The binder covers a mixed surface on very-short-patch-repair endonuclease: a helix bearing isoleucines and arginines, strands rich in tyrosine and other hydrophobic residues, and loops carrying basic side chains. It is a 70-residue minibinder that meets this surface with its third and fourth helices.

Target sequence: MPTIIEVCRELRQRETPAEKVLWYNLRNRKLFKHKFLRQYPIYVESAFGKKLYYILDFYCHKVRLVIEADGPIHQFKREYDKNREEVLIALGLRILRFDNLQILNETQKVLNTIKENLVV

Starting binder: MEELKRALEEAPKSPAERERAKKVLKDFLNSGDEDAAYAAGLLIQKARHRGLSEDIQGELMDVVDDKLEQ

Predicted complex (target, then binder):
Amino acid sequence: MPTIIEVCRELRQRETPAEKVLWYNLRNRKLFKHKFLRQYPIYVESAFGKKLYYILDFYCHKVRLVIEADGPIHQFKREYDKNREEVLIALGLRILRFDNLQILNETQKVLNTIKENLVV
Amino acid sequence: MEELKRALEEAPKSPAERERAKKVLKDFLNSGDEDAAYAAGLLIQKARHRGLSEDIQGELMDVVDDKLEQ
């Protein structure tokens, strides 16, 4: 079985078009000099001692900001996504979620929203 | 890896302990690739569950972030 580090590496190699657009604009500290990591693993222990990982599309540690590029399949998994979001918020993370079409068709609006959340 | 795990298991408290943990982390990152940086990030997260303070987590993640952008 692959390690979580190997899974994250494979995901970084299999970018969707929307992820490619976001990464181009976020990489190399292009957005207000903030460092983003992509396909970043978060380790979680549940109240019952269950140990699991979530993988974040894009993460900026400095402001604890998560950016998620949601495709159509996420719309059909709302209960799972809601539980995941609650866990991440409990860890102190802020989450910005954008549909893939928003990222591709309204890129500057998406980037402006992200910029607003980098000013703490 | 084992030296970094040990440095984080005893949640650094004093300024000297924090600087030593940063040095161990920098040495680990210098000898590794991008996967090493992600592995270090996970070790820091796991240390939070063993008592590493949020402030120290931030200091250590700054080291990871700086290395990846050099």

All structures and binding changes here come from computer prediction, not from laboratory measurement. Each mutant is made from the reference, the best design so far, and compared with it.

## Position 54

Does the E54D mutant gain or lose affinity compared with the starting design? Neither; predicted affinity is about the same, and the reference stays. Glu54, in helix 4, packs against target Arg64 and forms a salt bridge with it. The shorter aspartate loses both interactions, but new contacts elsewhere, including a bridge from binder Asp62 to target Lys62, may compensate.

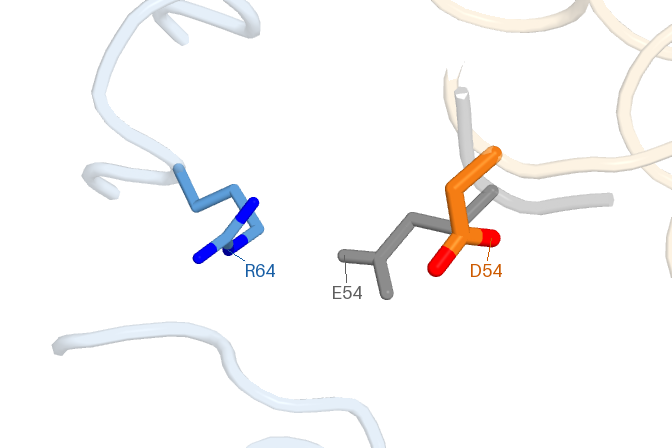
E54D beside target Arg64, with the old side chain gray, the new one orange and the target blue. Here and below, any dashes link polar atoms that lie close in one sampled model; the description keeps to bonds found in a majority of the models.

## Position 30

True or false: the N30Q mutant binds less tightly than the reference? False; it is predicted to bind more tightly, and becomes the reference. Neither amide at this helix 2 position holds a steady target contact. Elsewhere, binder Glu34 gains packing against target Arg12 and contacts near the binder's end shift, but nothing clearly explains the improvement.

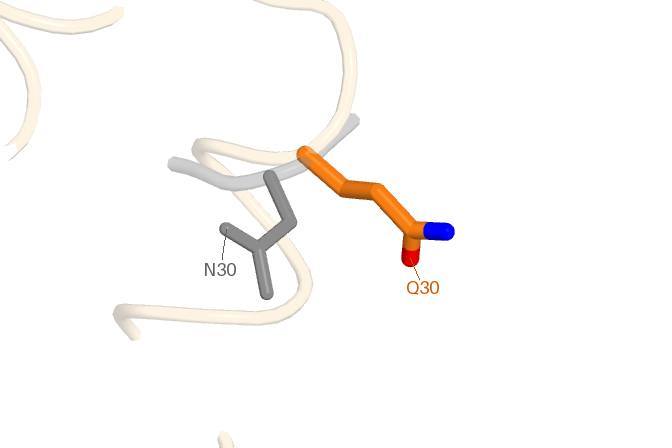
N30Q, with no target residue near enough to draw.

## Position 49

Would the H49K mutant outperform the reference in binding? No, it is predicted to underperform badly. His49, in helix 3, lies against target Tyr43 and Glu45. Lysine keeps only the tyrosine contact and forms no salt bridge with the glutamate, suggesting that the ring's shape serves better than a flexible positive charge.

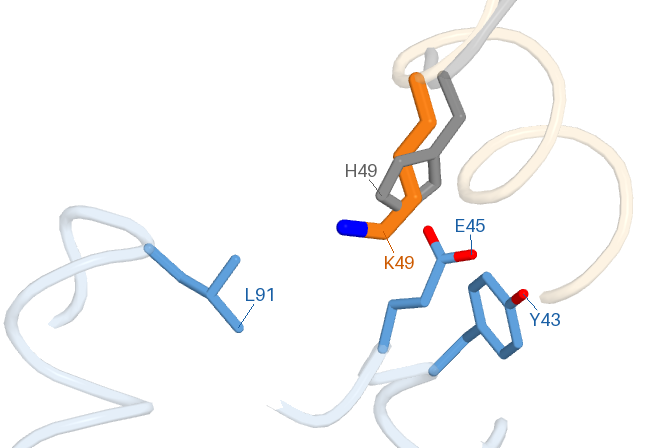
H49K with target Tyr43, Glu45 and Leu91.

## Position 65

Would D65V be a gain or a loss for binding? A predicted loss. Asp65, in helix 4, rests against target Lys35 and hydrogen-bonds to target His61. Valine touches both but offers neither a hydrogen bond nor a negative charge, so it probably suits these polar loops less well.

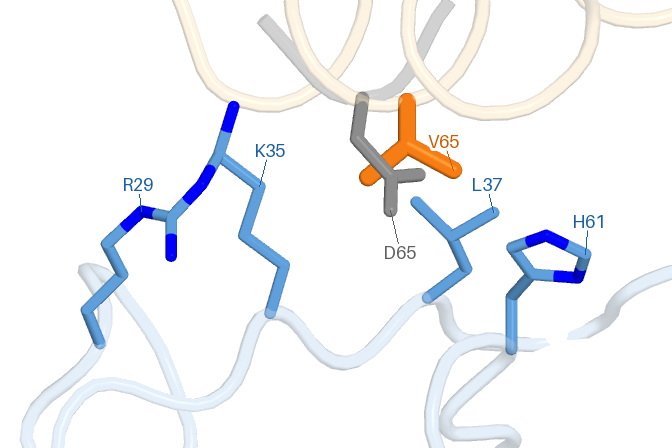
D65V with target Arg29, Lys35, Leu37 and His61.

## Position 46

Does the K46N mutant gain or lose affinity? It is predicted to lose a great deal. Lys46, in helix 3, lies along target Tyr43 and hydrogen-bonds to target Tyr53. Asparagine may be too short to do both, though the mutant has no reliable bound arrangement to inspect.

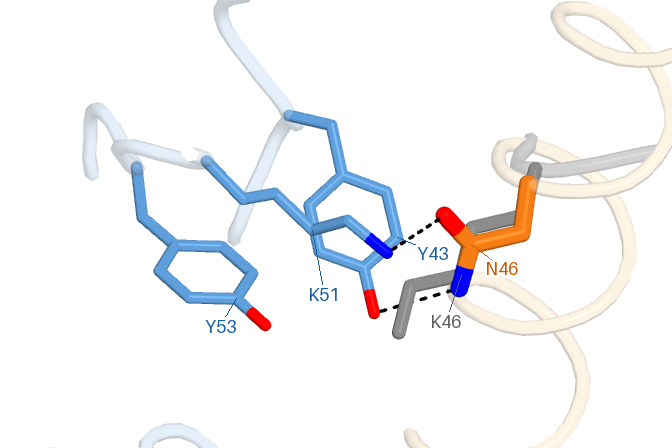
K46N with target Tyr43, Lys51 and Tyr53.

## Position 35

True or false: the D35E mutant binds less tightly than the reference? True; predicted binding is far weaker, and the binder's placement becomes uncertain. Asp35, in helix 3, packs against target Ile5 and Arg9 and forms salt bridges with target Arg9 and Arg12. Glutamate keeps the charge, so its extra length is the likely problem.

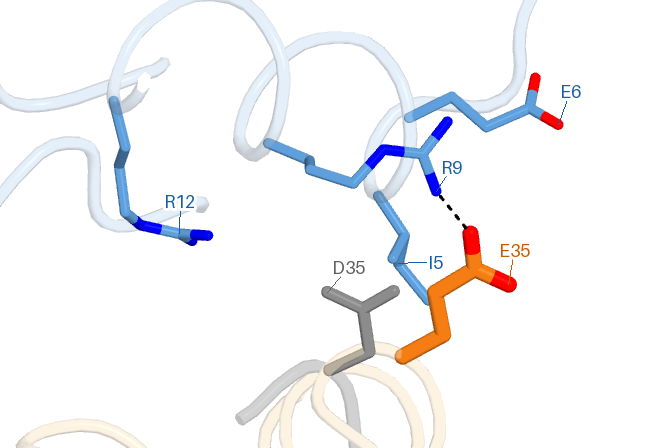
D35E with target Ile5, Glu6, Arg9 and Arg12.

## Position 70

True or false: the Q70P mutant would outperform the reference? False; the two roughly tie in predicted binding, and Gln70 stays. This terminal residue hydrogen-bonds through backbone atoms to target Asn28 and Lys35, whereas proline simply rests against Asn28. Other contacts shift too, with little net effect, suggesting that those terminal bonds are dispensable.

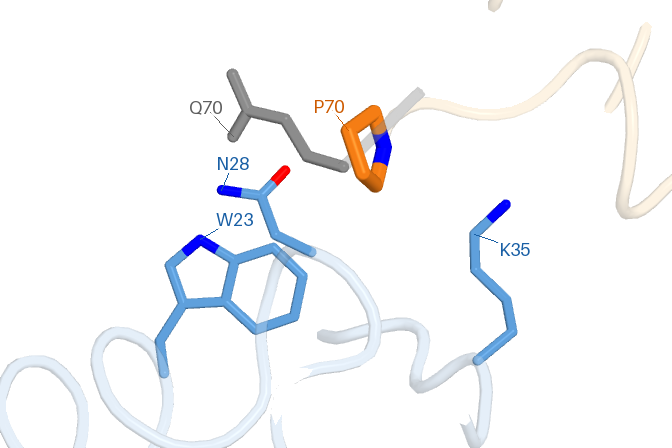
Q70P with target Trp23, Asn28 and Lys35.

## Position 62

Would D62P be a gain or a loss for binding? A large predicted loss, with no dependable model of the complex. Asp62 hydrogen-bonds to target His61 and pairs its charge with target Lys62. Proline's side chain can do neither, and it may also distort helix 4; this edit cannot separate those effects.

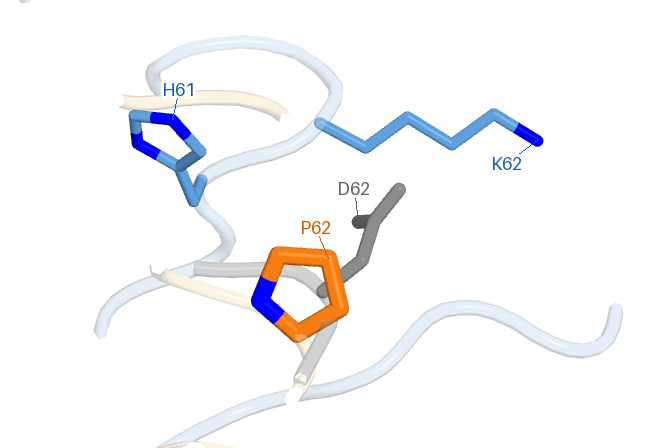
D62P with target His61 and Lys62.

## Position 61

Does affinity rise or fall with M61S? Computed affinity falls sharply. Met61, in helix 4, packs against target His61, while the serine mutant cannot be placed with confidence. A small polar side chain probably leaves unfilled the space that methionine occupies.

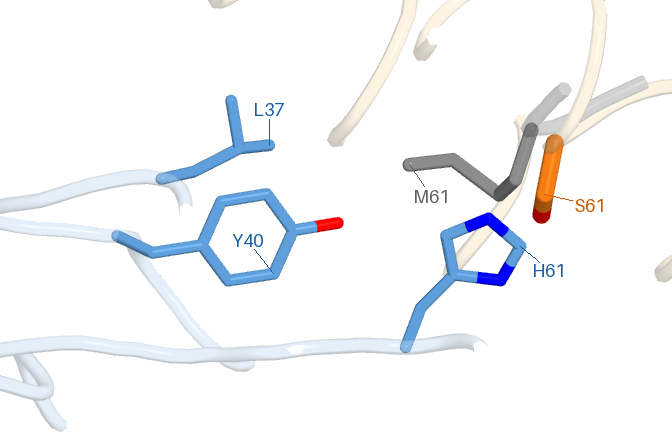
M61S laid onto the earlier design's pose, with target Leu37, Tyr40 and His61.

## Position 65 again

Is it true that the D65S mutant binds less tightly than the reference? Yes, it is predicted to bind less tightly. Serine preserves both the packing against target Lys35 and the hydrogen bond to target His61. Since serine and valine both fall short, aspartate's negative charge may be what matters near these basic loops.

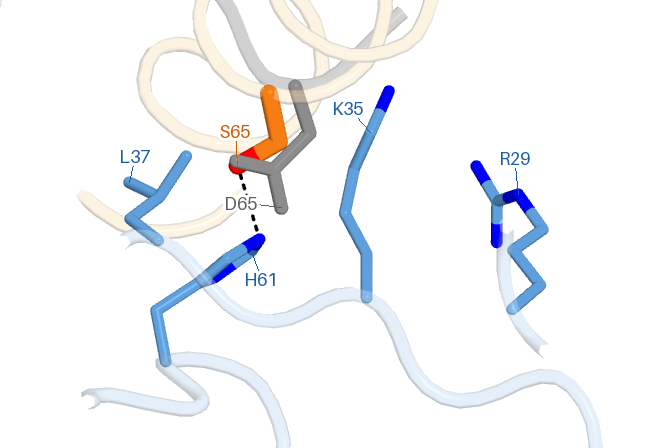
D65S with target Arg29, Lys35, Leu37 and His61.

## Position 42

True or false: the L42Q mutant would outperform the reference? False; it is expected to bind far worse, and no convincing complex emerges. Leu42, in helix 3, sits against target Ile5, Pro41 and Tyr53. Burying a polar amide in this hydrophobic patch probably costs hydrogen bonds to water with little in return.

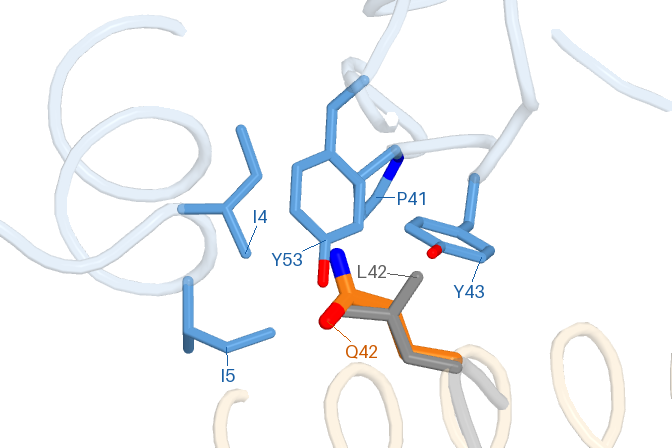
L42Q with target Ile4, Ile5, Pro41, Tyr43 and Tyr53.

## Position 69

Would E69D be a gain or a loss for binding? A predicted gain, and it joins N30Q in the reference. Glu69, at the end of helix 4, only grazes target Asn28 and Lys35. Aspartate packs against target Arg29 and Lys35 and forms salt bridges with both, so the shorter chain appears to position the same charge better.

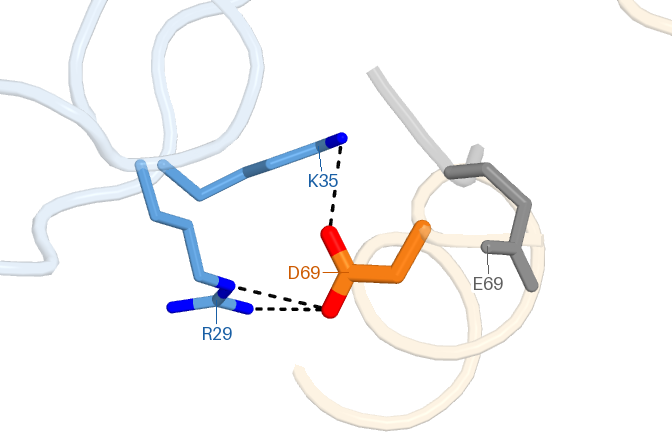
E69D with target Arg29 and Lys35.

## Position 42 again

Does the L42R mutant gain or lose affinity? It loses heavily in the prediction, leaving its position on the target uncertain. Arginine brings length and charge where leucine meets target Ile5, Pro41 and Tyr53. Together with glutamine's result, this suggests that the patch prefers a nonpolar partner.

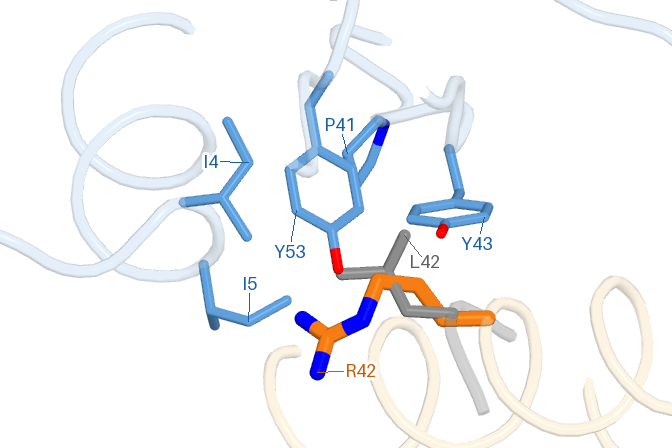
L42R with target Ile4, Ile5, Pro41, Tyr43 and Tyr53.

## Isoleucine at position 69

True or false: the D69I mutant binds less tightly than the reference? True, and by a wide predicted margin. Isoleucine only brushes target Asn28 and Lys35. Giving up aspartate's packing and salt bridges with target Arg29 and Lys35 is the likely cause.

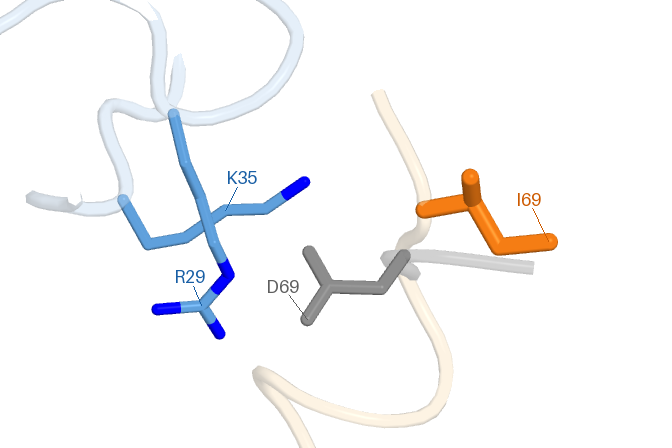
D69I with target Arg29 and Lys35.

## Position 46 again

Would the K46V mutant outperform the reference? No, its modelled binding is far worse. Valine still packs against target Tyr43 but cannot hydrogen-bond to target Tyr53. Since polar asparagine also fares badly, the position seems to need lysine's reach along with its hydrogen-bonding tip.

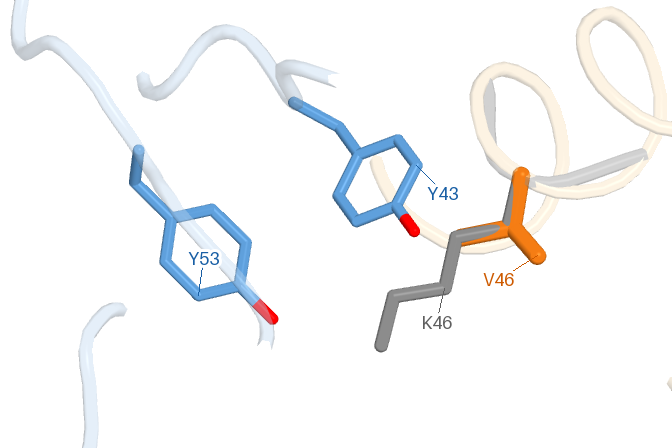
K46V with target Tyr43 and Tyr53.

## Serine at position 69

Would D69S be a gain or a loss for binding? A large predicted loss. Serine makes only glancing contact with target Arg29 and Lys35, where aspartate forms salt bridges. Being small and polar is evidently not enough; the residues tried here point to a well-placed negative charge.

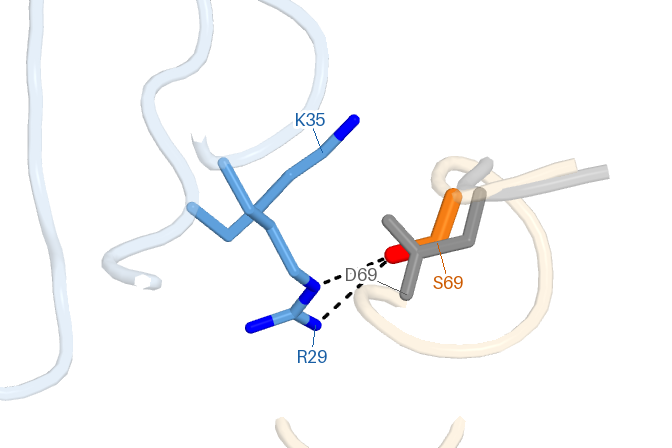
D69S with target Arg29 and Lys35.

## Position 41

Does the G41Y mutant gain or lose affinity? It gains predicted affinity and becomes the reference. Gly41, in helix 3, scarcely reaches target Tyr40, whereas tyrosine packs against target Leu37 and Tyr40. Binder Leu68 and Tyr38 give up their respective contacts with those residues, so the new ring appears to take over this patch and fill it better.

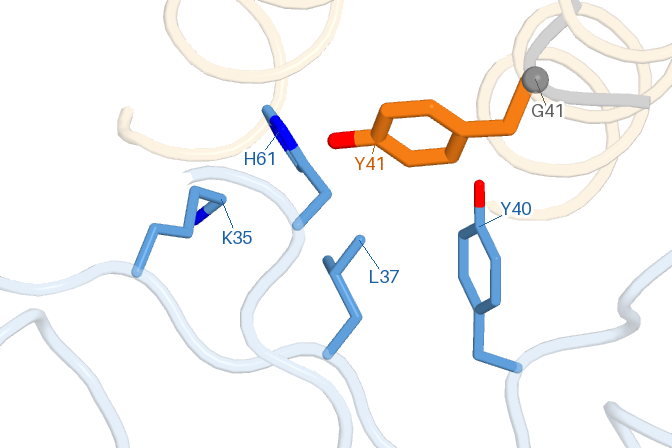
G41Y with target Lys35, Leu37, Tyr40 and His61.

## What this target wants

The best design overall carries N30Q, G41Y and E69D. Its interface is modelled with confidence, and it is predicted to bind far better than the start.

Final binder: MEELKRALEEAPKSPAERERAKKVLKDFLQSGDEDAAYAAYLLIQKARHRGLSEDIQGELMDVVDDKLDQ

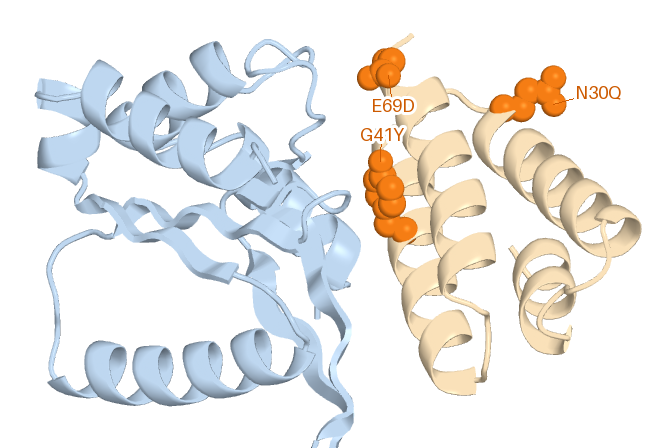
The final complex, with the target pale blue, the binder pale orange and the side chains changed by N30Q, G41Y and E69D as orange spheres.

Along binder helix 3, the predictions favor close packing against the target's strands: an aromatic ring at position 41, nonpolar leucine at 42 and histidine at 49. Binder Lys46 supplies a long chain with a polar tip for target Tyr43 and Tyr53. Binder Tyr38 and Gln45 also hydrogen-bond to the target's backbone, though no mutant tests them.

Around this center, the predictions favor short acidic side chains facing basic ones. Binder Asp35 meets target Arg9 and Arg12, while binder Asp62, Asp65 and Asp69 engage the target's loops, next to the packing supplied by binder Met61. Glutamine is favored at binder position 30 for no evident reason, and positions 54 and 70 tolerate the edits tried.

The predictions argue against removing those aspartates' charges, putting polar groups at binder position 42, shortening Lys46 or Met61, or placing proline within helix 4. They also favor attention to length: at both 35 and 69, aspartate does better than glutamate despite their identical charge.